Q: A phenylalanine sits on a surface helix of the target, with a tyrosine and a glutamate about a turn away on either side. The target is the SH3 domain-binding glutamic acid-rich-like protein of teleost fish, and the binder is a 93-residue minibinder.

Target: MSVVVYFSSAGGSREVKQQQNEIFQFLDAKKIIYRTLDITQSPDLKDEMRKKVGNPSAIPPQVFNGDKYCGDYQAFFNAVEDGKPEKFFKL

Starting design: SMAEEMKKLIAEFRERVAKALAEVDRVVGSGEPREVVEEFFDEVNELKRYVFFQALLYYLAAKTEEEKRLVSELADLAKQIRDGMDRVRRLLQ

How do the two meet?

A: The binder lays its second and third helices across that phenylalanine, the target's Phe77, and a nonpolar patch that includes Phe26 and Val80. The target's Glu15, Glu22, Glu81 and Glu86 add negative charge. All structures and binding changes here are computed predictions, not laboratory measurements.

Q: What happens in the first trial, which mutates the binder's asparagine 45 to serine?

A: Predicted binding is about the same. Asn45 only grazes the target's Glu15 and Gln18, and the shorter serine still brushes Gln18, so there seems little to lose. The starting design remains the running best.

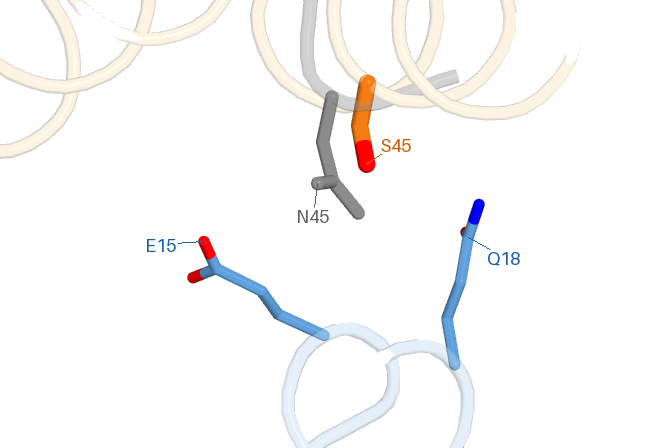
Asparagine 45 to serine near the target's Glu15 and Gln18, with the old side chain gray, the new one orange and target residues blue. These views use one predicted model apiece and draw its polar contacts as dashes; only those that persist from model to model count as bonds in the text.

Q: What about arginine 49 to asparagine together with phenylalanine 52 to leucine?

A: The pair is predicted to bind worse and is dropped. The binder's Arg49 lies against the target's Gln18, and its Phe52 against the target's Glu22, Phe77 and Val80. Both replacements are smaller, but the variant cannot be placed reliably, and neither mutation can be blamed alone.

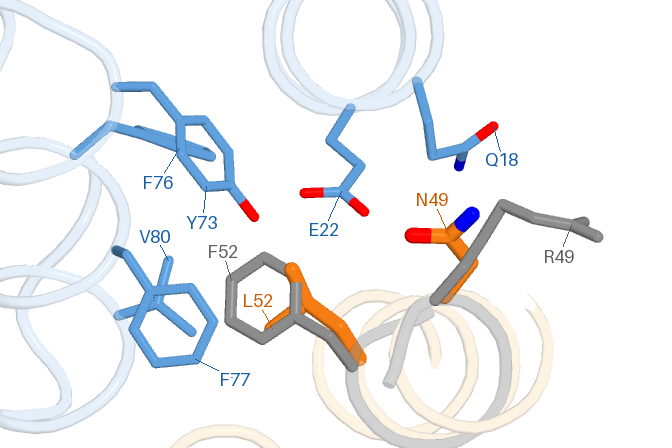
Arginine 49 to asparagine and phenylalanine 52 to leucine, with the target's Gln18, Glu22, Phe77 and Val80.

Q: And serine 72 to asparagine?

A: The predicted effect is negative, so serine stays. Ser72, on the binder's third helix, only skims the target's Glu81, and the variant's position is uncertain. So faint a contact does not explain the loss.

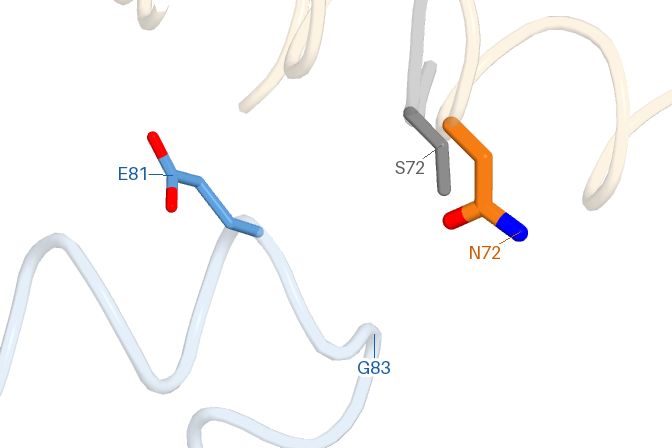
Serine 72 to asparagine beside the target's Glu81 and Gly83.

Q: How does phenylalanine 52 to leucine fare with arginine 89 to lysine?

A: It is predicted to bind worse, leaving the starting design ahead. The binder's Arg89 forms a salt bridge with the target's Glu15. Lysine keeps the charge with less reach, while leucine removes the ring at 52. Either could matter, and there is no dependable model of the new contacts.

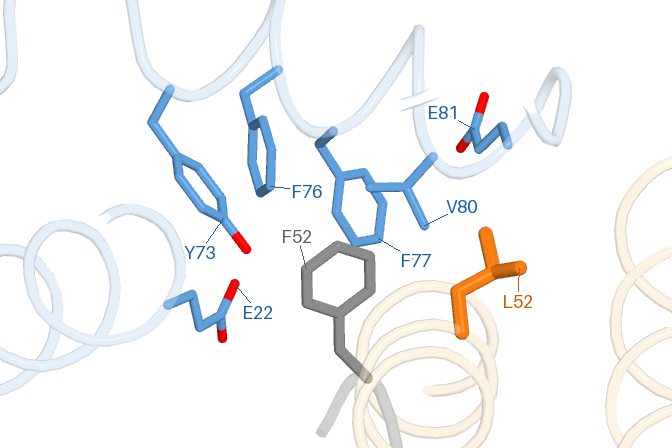
Phenylalanine 52 to leucine among the target's Glu22, Phe77 and Val80.

Q: What does arginine 82 to phenylalanine do?

A: This variant is predicted to bind far better and becomes the running best. The binder's Arg82 rests on the target's Phe77, whereas phenylalanine meets both Phe77 and Tyr73. Elsewhere, the binder's Leu60 loses contact with the target's Phe26. The gain could come from added packing, or from taking a long, charged side chain off a largely nonpolar surface.

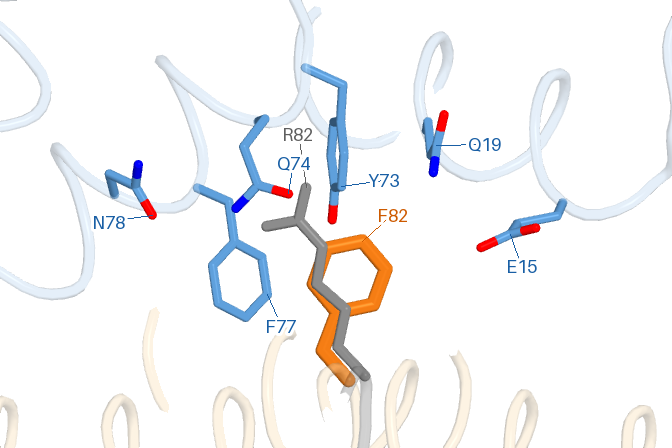
Arginine 82 to phenylalanine near the target's Tyr73, Gln74 and Phe77.

Q: With Phe82 in the binder, what comes of alanine 75 to glutamine?

A: The predicted effect is strongly negative, and alanine is kept. Its methyl group sits against the target's Glu81. The variant has no trustworthy placement, but a plausible reading is that the surfaces are too close here to admit glutamine.

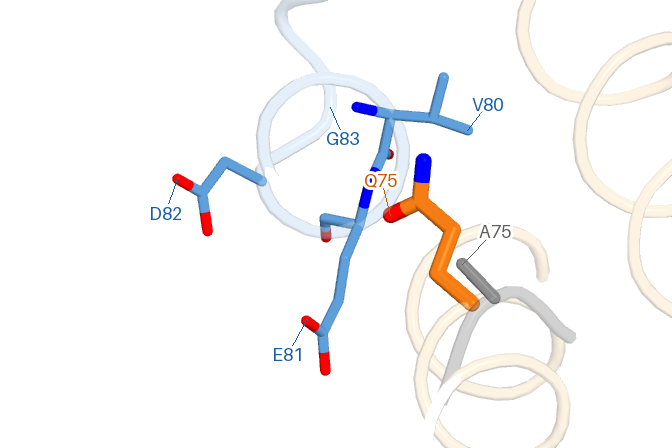
Alanine 75 to glutamine, laid onto the earlier design's pose, near the target's Val80 and Glu81.

Q: And aspartate 42 to glutamate with phenylalanine 52 to methionine?

A: Together they are predicted to bind far worse, so neither is carried forward. Glutamate preserves the salt bridge that aspartate makes with the target's Arg14. Methionine still meets the target's Glu22, Phe77 and Val80 but misses Phe76, which the ring reaches in the running best. The binder's Met85 gains contact with the target's Glu15. Losing the ring seems the likelier cause, though this trial does not isolate it.

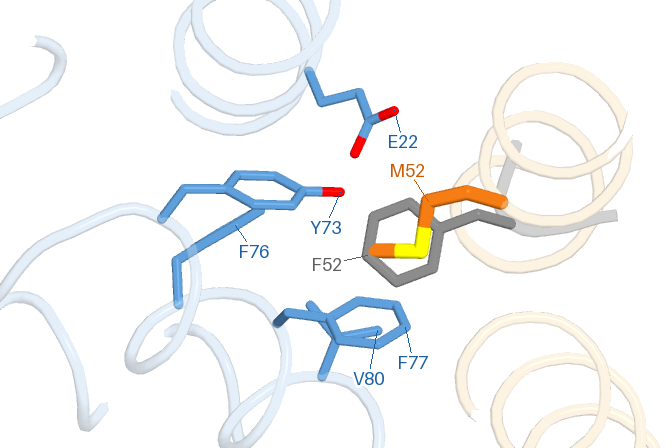
Phenylalanine 52 to methionine, with the target's Glu22, Phe76, Phe77 and Val80.

Q: What about phenylalanine 52 to valine by itself?

A: That mutation is predicted to bind far worse, and phenylalanine stays. The ring spans the target's Glu22, Phe76, Phe77 and Val80, while the valine variant finds no convincing fit. A short, branched side chain probably cannot fill this central space, however hydrophobic it is.

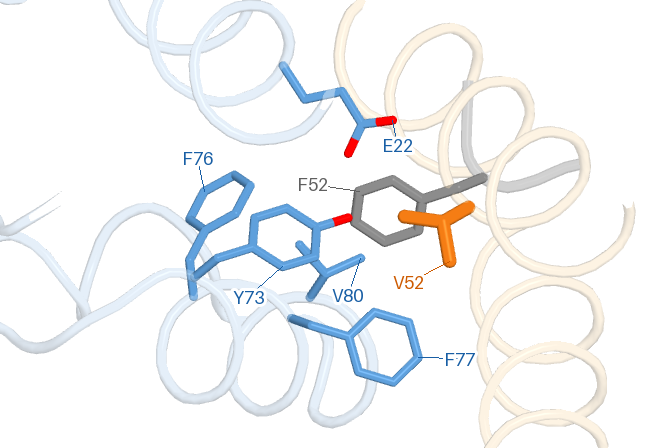
Phenylalanine 52 to valine facing the target's Glu22, Phe76, Phe77 and Val80.

Q: How does methionine 85 to phenylalanine turn out?

A: Its predicted effect is large and negative, so it is set aside. The binder's Met85 lightly touches the target's Glu15, and the new contacts are uncertain. A rigid ring may fit badly where a flexible chain can bend away, but the contacts do not establish that.

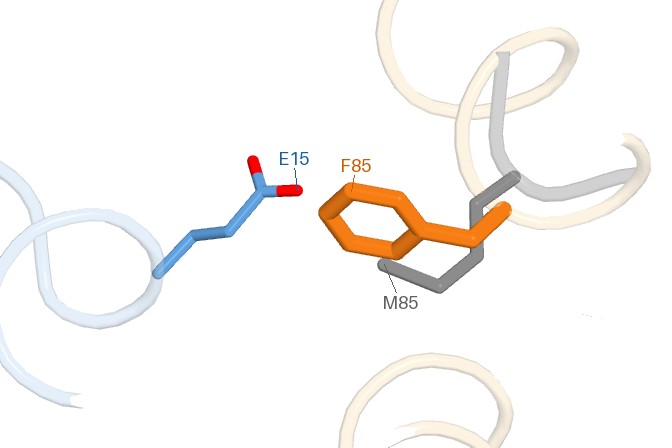
Methionine 85 to phenylalanine, overlaid on the earlier design's pose, beside the target's Glu15.

Q: What follows from lysine 48 to methionine?

A: The design is predicted to bind much worse, so lysine is retained. The binder's Lys48 makes a salt bridge with the target's Glu22 and a hydrogen bond to its Tyr73. Methionine is similarly slender but lacks the charged amino group behind both interactions. That likely accounts for the loss, although the variant cannot be positioned with confidence.

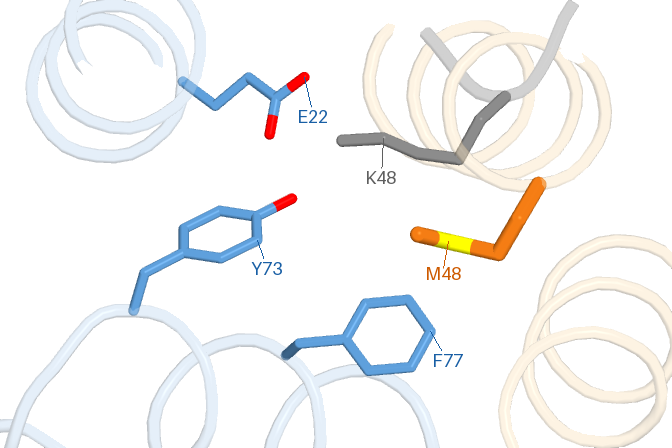
Lysine 48 to methionine near the target's Glu22, Tyr73 and Phe77.

Q: And tyrosine 59 to valine?

A: The predicted effect is neutral, and the running best keeps tyrosine. Tyr59 lies against the target's Phe26, Pro85 and Glu86 and hydrogen-bonds to Glu86. Valine touches the target's Gly83 and Pro85, while the binder's Leu56 and Leu60 gain the target's Phe76 and Phe26, respectively. These neighbours may make up for what is lost.

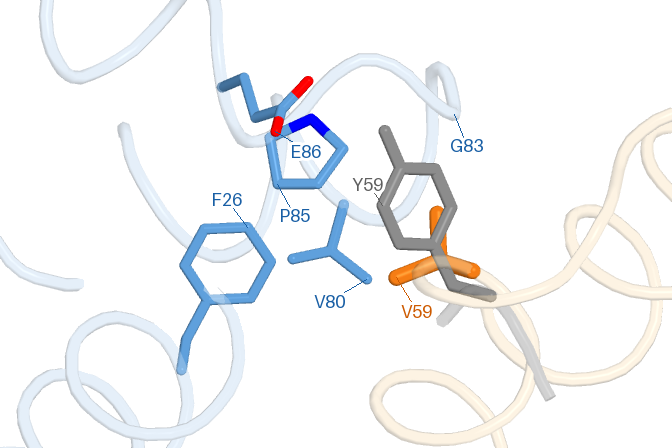
Tyrosine 59 to valine, with the target's Phe26, Gly83, Pro85 and Glu86.

Q: What of alanine 78 to leucine combined with arginine 89 to glutamine?

A: This combination is predicted to bind far worse and is not kept. The binder's Ala78 sits against the target's Phe77, where leucine might crowd, and glutamine lacks the charge for Arg89's salt bridge to the target's Glu15. No reliable complex emerges, and the two effects cannot be separated.

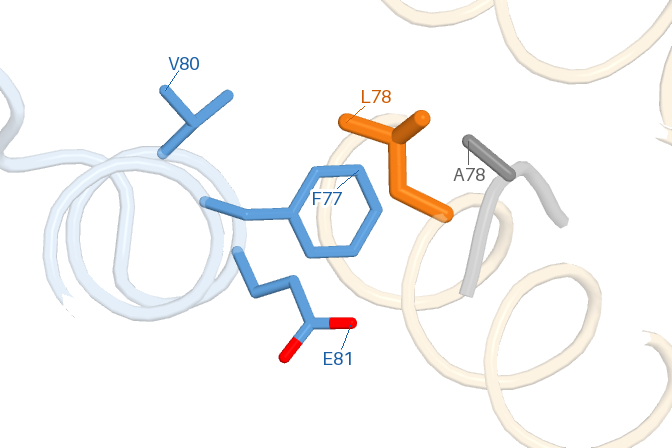
Alanine 78 to leucine beside the target's Phe77, Val80 and Glu81.

Q: What does leucine 60 to valine do?

A: It is predicted to bind better, and Val60 joins Phe82 in the running best. Leucine touches the target's Ala29 and Lys30. Valine keeps only Lys30, while the binder's Phe53 regains contact with the target's Gln25. A smaller side chain may let the helix settle more comfortably, though the contacts give only a weak explanation.

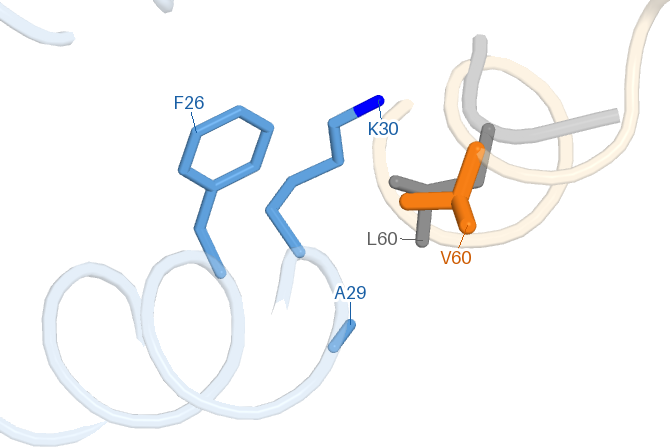
Leucine 60 to valine near the target's Phe26, Ala29 and Lys30.

Q: From there, how about phenylalanine 52 to leucine with phenylalanine 82 to methionine?

A: The predicted effect is strongly negative, so both phenylalanines stay. Leucine holds the target's Glu22 and Phe77 but loses Phe76 and Val80, and the binder's Ala75 parts from the target's Glu81. Methionine keeps the contacts with the target's Tyr73 and Phe77. This points toward position 52 without proving it.

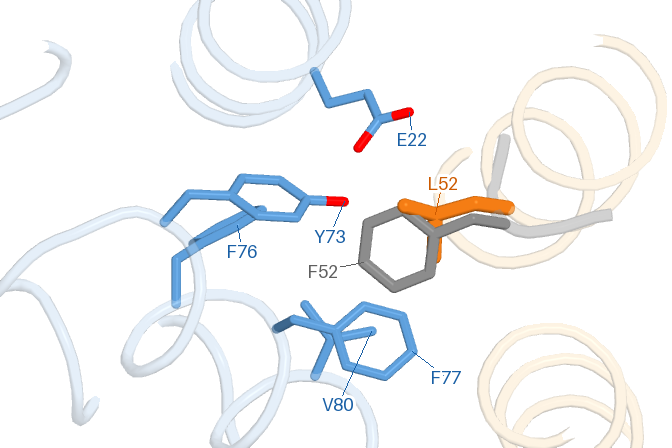
Phenylalanine 52 to leucine, with the target's Glu22, Phe76, Phe77 and Val80.

Q: And phenylalanine 82 to glutamine alone?

A: Predicted binding is essentially unchanged, and the running best retains Phe82. Glutamine gives up the target's Tyr73 but stays against Phe77 and hydrogen-bonds to Gln74. A backbone hydrogen bond also appears between the binder's Asp76 and the target's Glu81. A ring thus seems optional at 82, and the earlier gain may owe more to removing arginine.

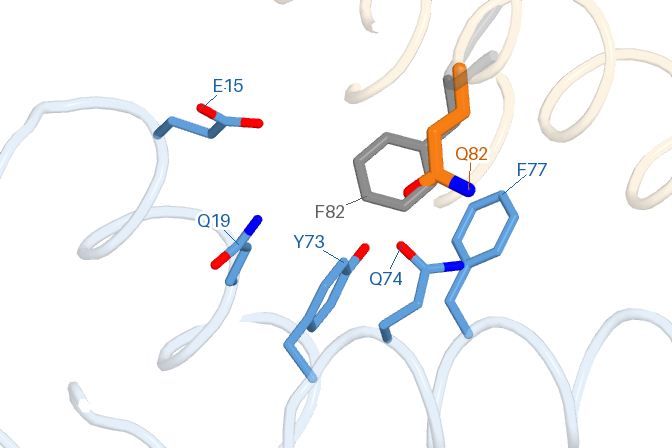
Phenylalanine 82 to glutamine near the target's Tyr73, Gln74 and Phe77.

Q: What happens with arginine 89 to histidine?

A: The variant is predicted to bind far worse, so arginine remains. Histidine is shorter and mostly uncharged at neutral pH, making it a poor substitute in the salt bridge with the target's Glu15. Its own placement is unresolved, but this single mutation suggests that the bridge matters.

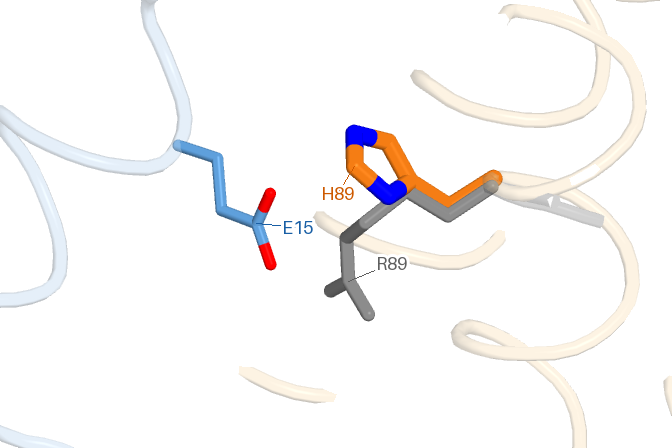
Arginine 89 to histidine, superposed on the earlier design's pose, beside the target's Glu15.

Q: How does glutamate 46 to asparagine compare?

A: It is predicted to bind about as well, and the running best stands. The binder's Glu46 hydrogen-bonds to the target's Gln18, whereas asparagine makes no consistent contact. That bond seems dispensable, perhaps because water can replace it.

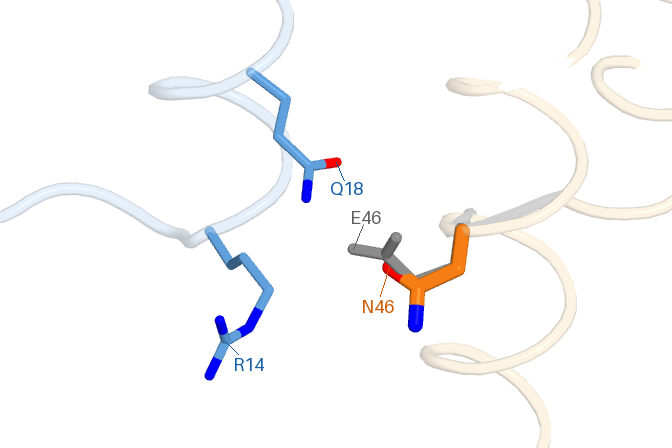
Glutamate 46 to asparagine near the target's Arg14 and Gln18.

Q: What about phenylalanine 53 to isoleucine with leucine 56 to isoleucine?

A: The predicted effect is positive, and both enter the running best. Phe53 touches the target's Gln25, and isoleucine there adds Glu22. At 56, contact shifts from the target's Val80 to its Phe26 and Phe76. Isoleucine branches close to the backbone, a shape that may suit this surface, but neither mutation can take the credit alone.

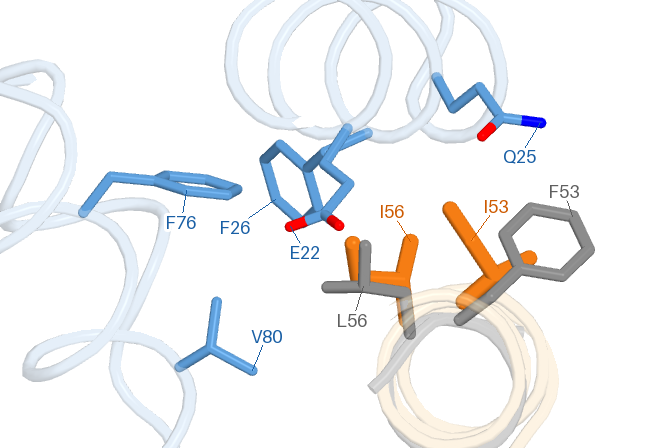
Phenylalanine 53 to isoleucine and leucine 56 to isoleucine, with the target's Glu22, Gln25, Phe26, Phe76 and Val80.

Q: Which design ranks highest overall?

A: The one carrying arginine 82 to phenylalanine, leucine 60 to valine, phenylalanine 53 to isoleucine and leucine 56 to isoleucine. It is predicted to bind far better than the start, and its interface is modelled with confidence.

Final design: SMAEEMKKLIAEFRERVAKALAEVDRVVGSGEPREVVEEFFDEVNELKRYVFIQAILYYVAAKTEEEKRLVSELADLAKQIFDGMDRVRRLLQ

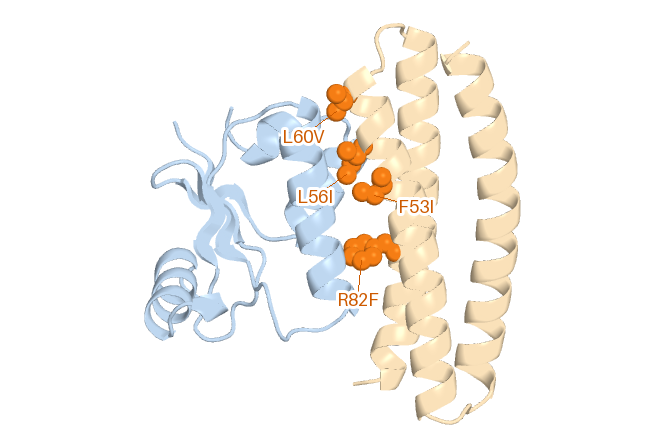
The whole final complex, with the target pale blue, the binder pale orange and side chains that differ from the start as orange spheres.

Q: What does this target want from a binder?

A: The predictions favor a nonpolar centre with positive charges placed against the target's glutamates. The binder's Phe52 covers the target's Phe76, Phe77 and Val80, and every variant replacing it ranks lower, though only valine is tested alone. The binder's Lys48 pairs with the target's Glu22 and Tyr73, and its Arg89 with the target's Glu15.

Around these, the predictions favor phenylalanine or glutamine over arginine at binder position 82, valine at 60, and isoleucines at 53 and 56 as a pair. Positions 45, 46 and 59 tolerate the smaller residues tried. The predictions argue against shrinking the central ring, removing the charge at 48 or 89, or adding bulk at 72, 75, 85 and possibly 78, where the binder's third helix runs alongside the target.